User: What surface does this 66-residue minibinder cover on ribonuclease 3 from Orientia?

Target: MNNNNQHNTLYQVDDYTKLSKLQSKINYNFKNIDLLIEALTHPSINQYGYTKNYQRLEFLGDAVLNLVISEVLFTDFNCYNEGKLAKSRASLVCNESICQVAQKINLHEYIIMTVSEEKCGGKSNKNNIENAMEAIIGAIYLDGGICAIKDVIKSLWQILIKDNELYLISDPKSALQEWTQSKNLGIPTYKLSSKTGKAHNPLFEVMVKVKTLTPQYGKGKTLKIAQKNAAQLMLSTILID

Starting binder: SELEEIAAEYSRRLAELREEYRARLARGDEPSDEVRAEYEEQAYELRRETIQRAHAADQREAARRQ

Folding the sequences together gives this model.
């Protein structure tokens, strides 16, 4: 009787080529490839407890991801108060965001699981995808250190971080006006509150006022900069809520 | 090449695991879920070892070309 599975056997060799492709997509080359294999190993493989799976790396990677994202927000979003920083971090590290990043690199194709887990939809399961992505982050941290994983996370999260920046970089006066009009709060008004400093180096303070909202004050070397900063501060207060 | 030799050894060892798995199922004196789980772990370990060997071979080749 013919029990030959030679065709399936040949396709198993392609696993190394697939890992080289994944490393190219994340722009990181592992020194210890076992860390990457472990990060991609679903717990279904681990029925007898002998095989390392991604759960311990996921635990570490969750902390690393939160640390790196916290640092990015602290450094690049210096107008955010603690509440906005926390809300922005939660948005950037939530399941949906991690799955977006994972989708761009087709991470689901690389997760190693049993045939039965795959038949139950394991490769499309968002929790499995989130866990493997966090495990990869932990693995890169162990293999390459904090500087390596900062570069990888900044690159992979680049689009999500830019989307979070939209209100601060583009046109905060226009963004505030759009928001207040959508809430039927009228149009923001701007009033010069003070002008201080020396004649050749003035400092302007501008108050922005919206109907029932607490007024906010922005400072700048020109009226335009002060107005922009006042609008940014009011936006940051609103977006916490 | 070294990568081809690694692939050929992988194929040979995997075929041996599959034959043992089928033989154990055919005897029918063990729970089939346990036999399958053990085979899947053995196949996983063989795959991991093969990837590690291929990676080491590529690292050696990269070092020679410095």
């Amino acid at each position: 009787m013919n029990n030959n599975n030679q065709h399936n056997t040949l396709y198993q060799v392609d696993d190394y080529t697939k890992l080289s492709k994944l490393q190219s997509k994340i722009n990181y080359n592992f020194k210890n490839i076992d860390l990457l294999i472990e990060a991609l190993t679903h717990p279904s493989i681990n029925q007898y407890g002998y095989t390392k799976n991604y759960q311990r790396l996921e635990f570490l990677g969750d902390a690393v991801l939160n640390l790196v994202i916290s640092e990015v927000l602290f450094t690049d979003f210096n107008c955010y108060n603690e509440g906005k920083l926390a809300k922005s971090r939660a948005s950037l590290v939530c399941n949906e965001s991690i799955c977006q990043v994972a989708q761009k690199i087709n991470l689901h194709e690389y997760i190693i699981m049993t045939v039965s887990e795959e038949k139950c939809g394991g490769k499309s399961n968002k929790n499995n995808i989130e866990n493997a992505m966090e495990a990869i982050i932990g693995a890169i941290y162990l293999d390459g250190g904090i500087c390596a994983i900062k570069d990888v996370i900044k690159s992979l999260w680049q689009i999500l971080i830019k989307d979070n920046e939209l209100y601060l970089i583009s046109d905060p006066k226009s963004a505030l006006q759009e928001w207040t009009q959508s809430k039927n709060l009228g149009i923001p008004t701007y009033k010069l509150s003070s002008k201080t400093g020396k004649a050749h180096n003035p400092l302007f303070e501008v108050m922005v006022k919206v109907k029932t909202l607490t007024p906010q004050y922005g400072k700048g070397k020109t009226l335009k900069i002060a107005q922009k900063n006042a609008a940014q501060l009011m936006l940051s207060t609103i977006l916490i809520d | 090449s070294e990568l081809e030799e690694i692939a050929a050894e992988y194929s040979r060892r995997l075929a041996e695991l599959r034959e043992e798995y089928r033989a154990r199922l055919a005897r029918g004196d063990e729970p089939s879920d346990e036999v399958r789980a053990e085979y899947e772990e053995q196949a996983y370990e063989l795959r991991r070892e093969t990837i590690q060997r291929a990676h080491a071979a590529d690292q050696r080749e990269a070092a020679r070309r410095q």

Model: It covers helices near the target's N-terminus and adjoining loops, mainly using its second helix. Binder Y44 and I51 lie against largely nonpolar patches, while binder R47 and R48 form salt bridges with target D15 and D34. All structures and binding effects here are computed, not measured. Each variant is compared with the template, the best design so far.

User: What's the binding outcome of L14Y with E41F?

Model: A predicted improvement, so this variant becomes the template. On helix 2, binder E41 hydrogen-bonds to the backbone of target Q47 and Y48, whereas F41 rests against target T51. Binder position 14, on helix 1, has no lasting contact either way. That points toward position 41, though this pair alone cannot separate the substitutions.

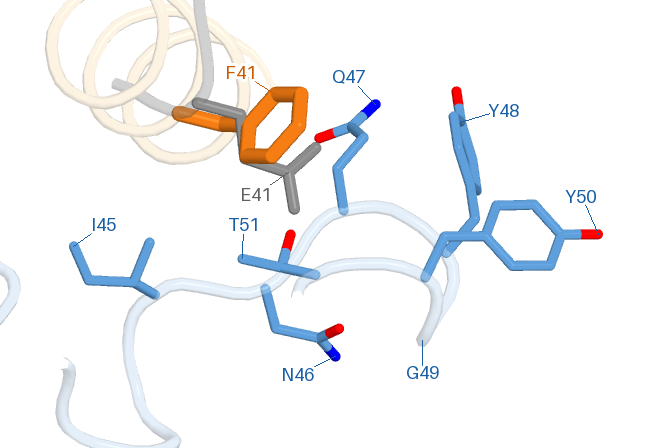
E41F beside target Q47, Y48 and T51, with the old side chain gray, the new one orange and target residues blue. The close-ups each come from a single predicted structure, whose polar contacts are dashed; the text goes by what most predictions agree on, which may be fewer bonds.

User: Can you tell me whether Y44G improves or worsens binding?

Model: It greatly worsens predicted binding. Binder Y44 hydrogen-bonds to target T41 and nestles among target I45, T51 and I112. Glycine removes that whole side chain, and no reliable binding arrangement emerges. The template keeps tyrosine.

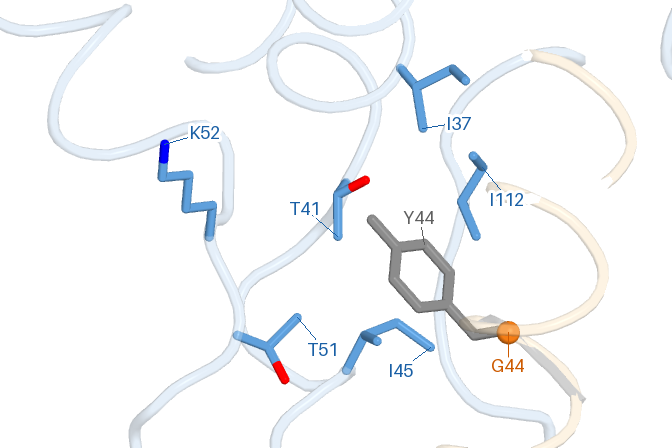
Y44G overlaid on the template's pose, near target T41, I45, T51 and I112.

User: Would ordering Y44L give me a better binder than I have now?

Model: No, a worse one is predicted, though the loss is smaller than with glycine. Its placement is also uncertain. Leucine may replace some of the tyrosine's nonpolar bulk, but it has neither the flat ring nor a hydroxyl for target T41.

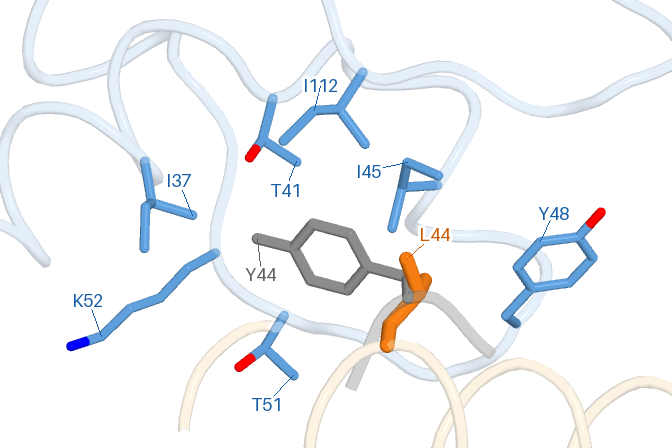
Y44L among target T41, I45, T51 and I112.

User: What's your best estimate of whether I51R strengthens, weakens or preserves binding?

Model: It weakens it sharply, by this estimate. Binder I51 fits against target D15, L19 and I37, while the arginine variant has no dependable pose. Despite the nearby aspartate, a long, charged side chain probably suits this mostly hydrophobic spot poorly.

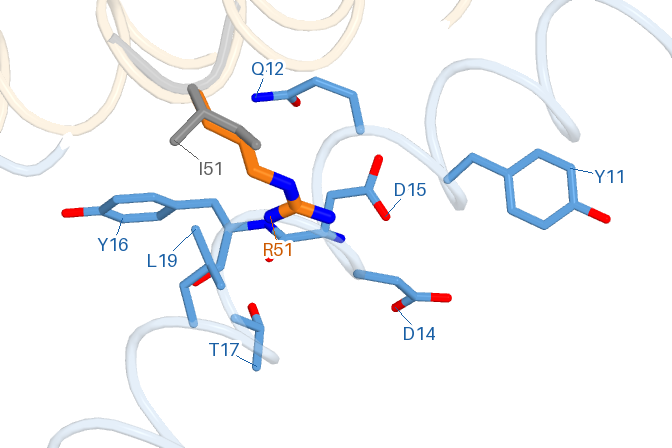
I51R overlaid on the template's pose, near target D15, Y16 and L19.

User: Comment on whether F41S favours or disfavours binding.

Model: It does neither in the prediction, so F41 stays. The ring's contact with target T51 gives way to serine grazing target Y50, and binder A37 picks up target Y48. Since serine does about as well, the earlier gain may owe more to removing glutamate than to adding a ring.

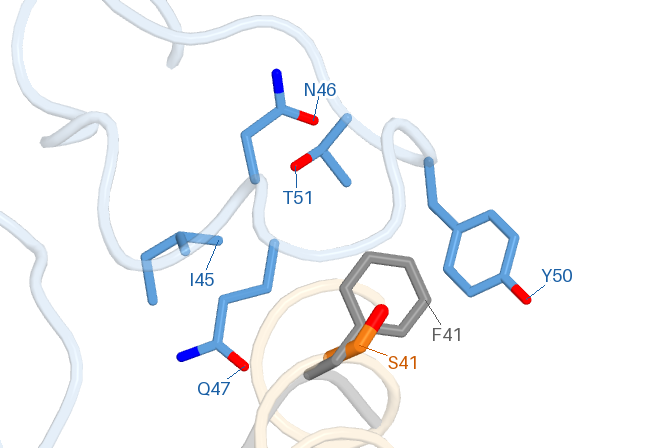
F41S beside target Y50 and T51.

User: What's the binding outcome of Q52I?

Model: A large predicted improvement, and it enters the template. Binder Q52 hydrogen-bonds to target D34, whereas isoleucine packs against that residue. The binder shifts, and its I51 gains contact with target Y16 and I33. Better seating of this hydrophobic neighbour plausibly outweighs the lost hydrogen bond.

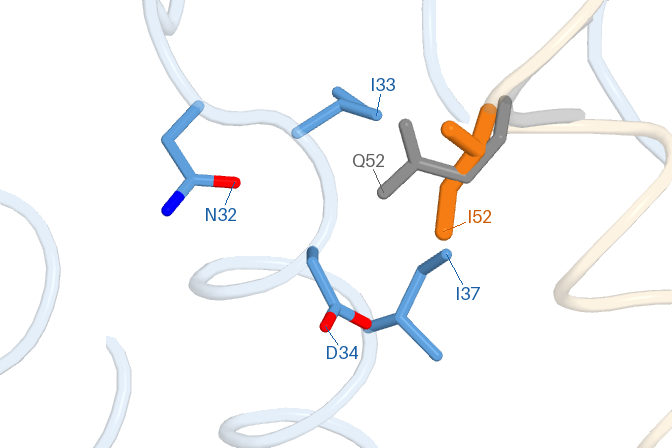
Q52I beside target I33, D34 and I37.

User: Does E40W with F41I improve or worsen binding?

Model: Neither; it looks neutral in the prediction and is not kept. Binder E40 touches target T114 and V115 and hydrogen-bonds to the latter's backbone. Tryptophan instead spreads across target I45, Y48, I112, M113 and T114. Binder position 41 trades target Q47 and T51 for Y48 and Y50.

The pose also moves: binder Y44 loses target I45, and binder R48 approaches the similarly charged target K52. Those costs may cancel the added packing.

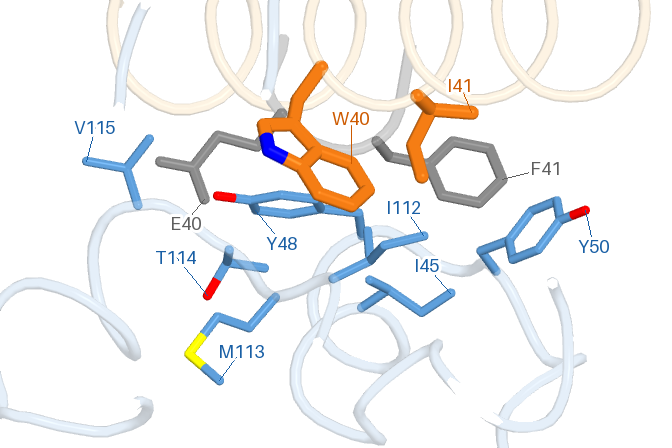
E40W and F41I near target I45, Y48, Y50 and I112 through V115.

User: Would ordering R48Y, I51F, A54L and D58F together give me a better binder?

Model: No, a much worse one is expected, with no trustworthy pose. The variant removes the side chains that form a salt bridge with target D34 and a hydrogen bond with target Y16, and enlarges binder positions 51 and 54, which already touch the target. Lost polar pairing and crowding are both plausible, but no single substitution can be blamed.

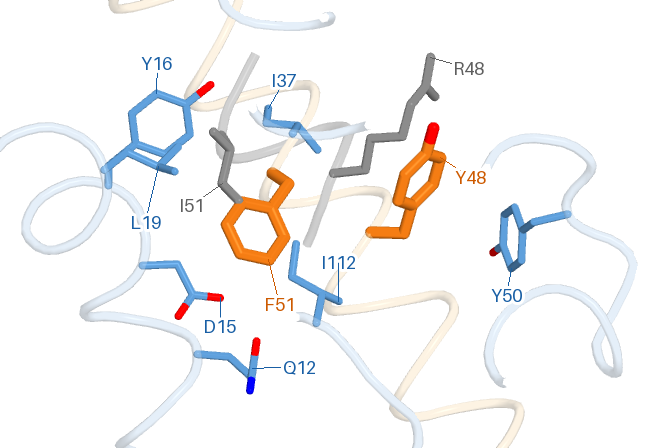
I51F and R48Y near target D15, Y16, L19 and I37.

User: Could you estimate whether S11F, A54M, D58E and E61R together strengthen, weaken or preserve binding?

Model: They preserve it, by this estimate, and the template stands. Binder F11 reaches target T9 and V13, where serine has no steady contact. Binder M54 and E58 still touch target Y16, but the hydrogen bond from D58 is gone. Binder position 61 stays unengaged. The gain and loss may offset each other.

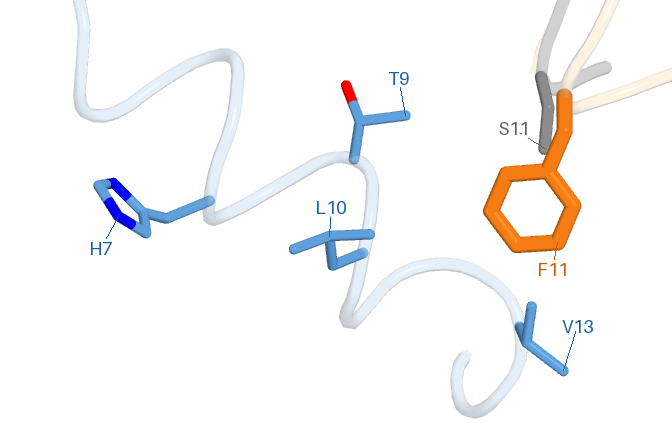
S11F beside target T9 and V13.

User: Comment on whether Y10F favours or disfavours binding.

Model: It favours predicted binding and joins the template. On helix 1, binder Y10 only brushes target D15, while phenylalanine settles against target Q12. Dropping the hydroxyl may let the ring pack without partly burying a polar group that lacks a good partner.

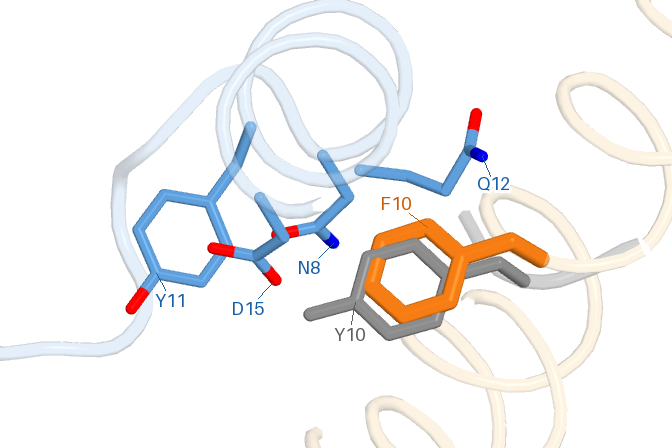
Y10F beside target Q12 and D15.

User: What's the binding outcome of R47Y with H55L?

Model: A predicted reduction. Binder R47's salt bridge to target D15 becomes a tyrosine hydrogen bond, with packing against target Y11, D15 and I112. Binder L55 retains target Y16 and I33, but loses histidine's contact with target K31 and its hydrogen bond to the target F30 backbone.

The binder shifts, gaining helix 1 contacts while its E40, Y44 and I51 lose target V115, I37 and I33, respectively. The new packing apparently fails to repay these losses.

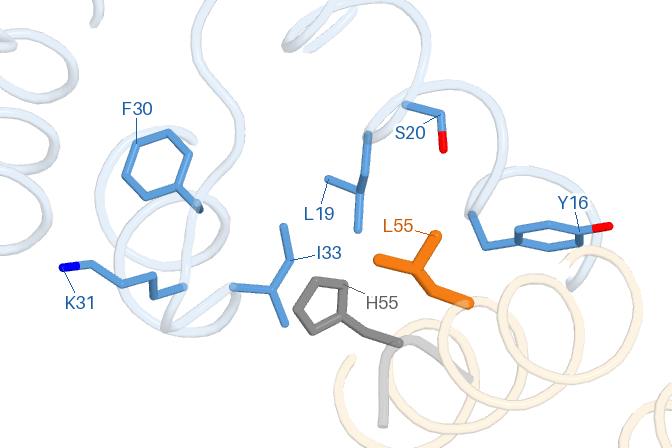
H55L near target Y16, F30, K31 and I33.

User: Can you tell me whether combining R22Q, R47L, R48N and I51M improves or worsens binding?

Model: It worsens predicted binding severely, leaving no convincing placement. The arginines that pair with target D15 and D34 disappear, and binder I51 becomes a more flexible methionine. Binder R22 has no regular contact to lose. Missing salt bridges are a likely cause, though the substitutions are not separated.

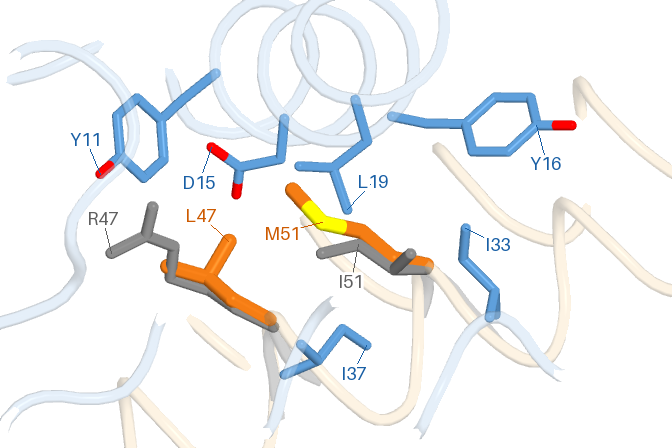
I51M and R47L overlaid on the template's pose, near target D15, L19 and I37.

User: Would ordering the reversion Y14L give me a better binder?

Model: No, an equivalent one is predicted, so Y14 stays. Neither side chain consistently touches the target. This supports the inference that E41F accounts for the gain seen alongside L14Y.

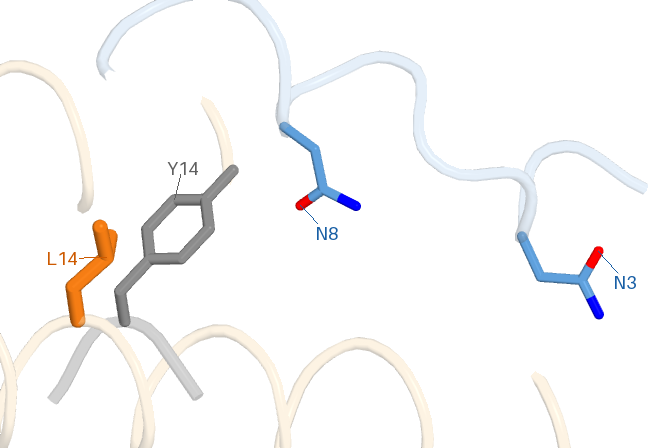
Y14L with target N3 and N8.

User: What's your best estimate for Y14F, Y39L, F41W and R48E together?

Model: They weaken binding greatly, by this estimate, and the pose is unresolved. Binder Y14 and Y39 have no stable target contacts, while binder F41 lies against target Q47 and T51. R48E replaces the positive partner of target D34 with a negative charge. Repulsion is a reasonable suspect, but the bulky tryptophan or effects on the binder's fold could contribute.

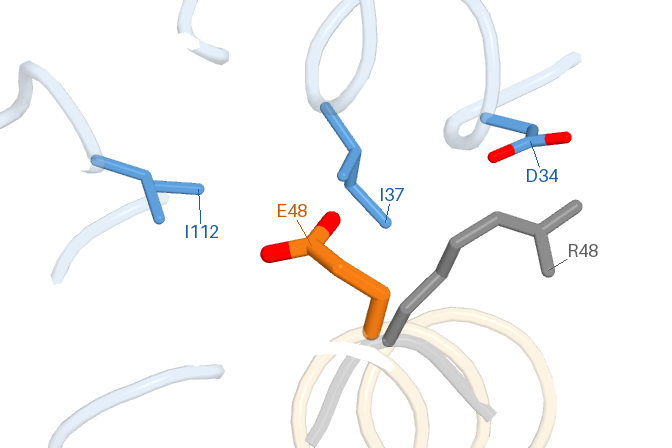
R48E overlaid on the template's pose, near target D34, I37 and I112.

User: Comment on whether R18E, R36F, Y39F and A54M together favour or disfavour binding.

Model: They favour it in the prediction, and all enter the template. Binder F36 meets target V115, where arginine has no lasting contact, and binder M54 adds target Q12 to alanine's contact with target Y16. Binder positions 18 and 39 remain unengaged. Elsewhere, binder F41 gains target I45, G49 and Y50, while binder E40 and Y44 lose packing against target V115 and I37, respectively.

Broader nonpolar coverage may explain the gain, but no substitution earns individual credit, and A54M also appears in a neutral combination.

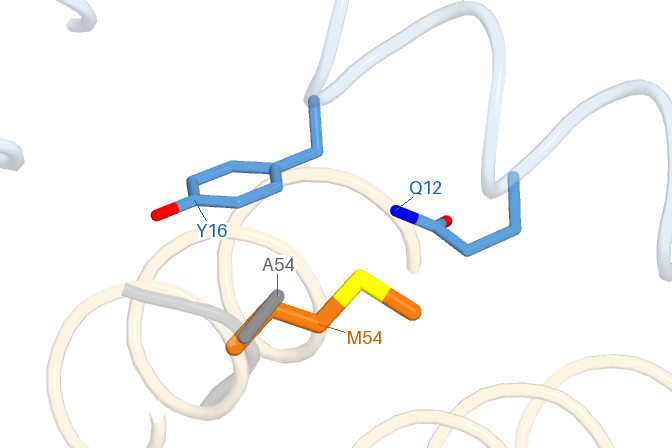
A54M beside target Q12 and Y16.

User: What's the binding outcome of Y14L on this template?

Model: No meaningful shift is predicted, and tyrosine remains. Leucine now touches target Y11, which the tyrosine does not, but binder F10 loses target Q12. The exchange seems roughly even.

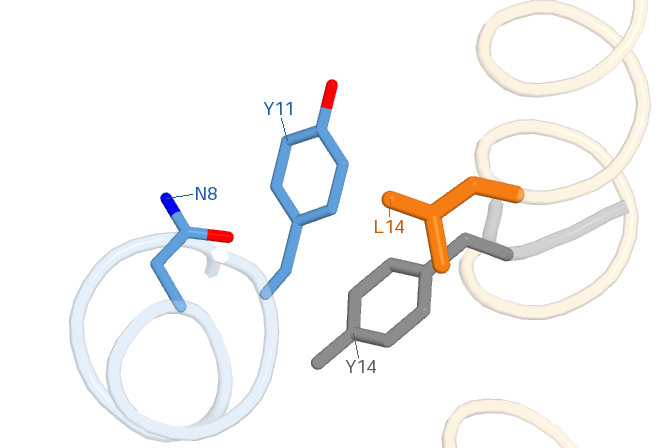
Y14L with target N8 and Y11.

User: Does E38I improve or worsen binding?

Model: Neither; the prediction looks neutral, so E38 stays. Binder E38 both packs against and hydrogen-bonds to target Y48, while isoleucine keeps only the packing. That bond may add little, or nonpolar contact may compensate for it.

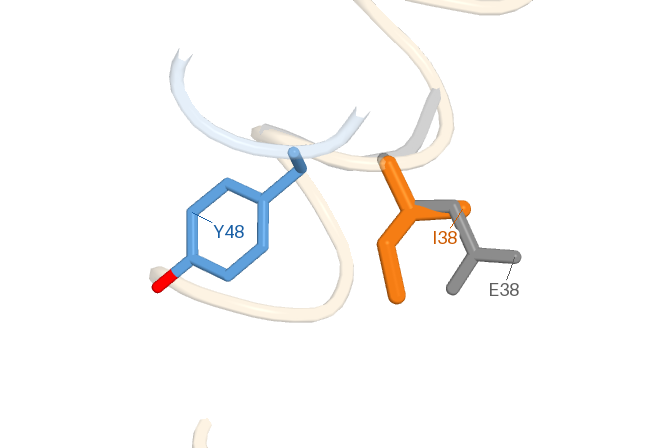
E38I beside target Y48.

User: Which design is best overall?

Model: The template carrying Y10F, L14Y, R18E, R36F, Y39F, E41F, Q52I and A54M. Its predicted binding is far better than the starting design's, and its interface is modelled with confidence.

Final binder: SELEEIAAEFSRRYAELEEEYRARLARGDEPSDEVFAEFEFQAYELRRETIIRMHAADQREAARRQ

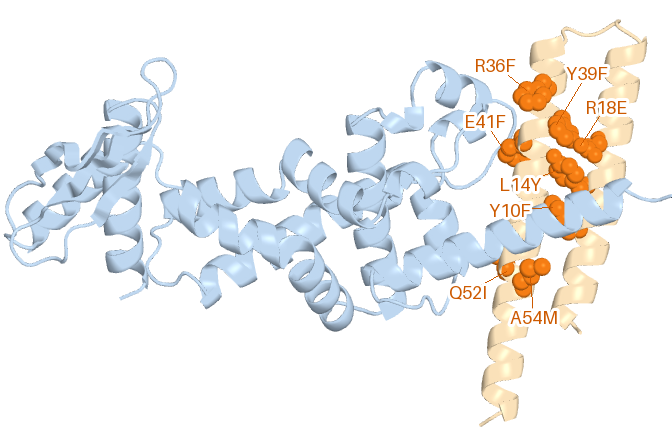
The whole final complex, with the target pale blue, the binder pale orange and side chains that differ from the start as orange spheres.

User: What does this target want from a binder?

Model: The predictions favour a helix anchored by binder Y44 and I51: a tyrosine that hydrogen-bonds to target T41 amid nonpolar neighbours, and a branched hydrophobic residue against target L19, I33 and I37. Isoleucine at binder position 52 and phenylalanine at 10 each improve predicted binding as single substitutions.

They also favour keeping binder R47 and R48 opposite target D15 and D34, and binder H55 by the target F30 backbone, although that evidence comes from combined substitutions. The same caution applies to nonpolar F36 and M54 on the binder. Binder position 41 accepts phenylalanine or serine, apparently in preference to glutamate, and positions 14 and 38 tolerate the hydrophobic replacements tried singly.

The predictions argue against shrinking binder Y44, putting arginine at 51, or giving up the arginines facing the target's aspartates in exchange for extra bulk or a negative charge.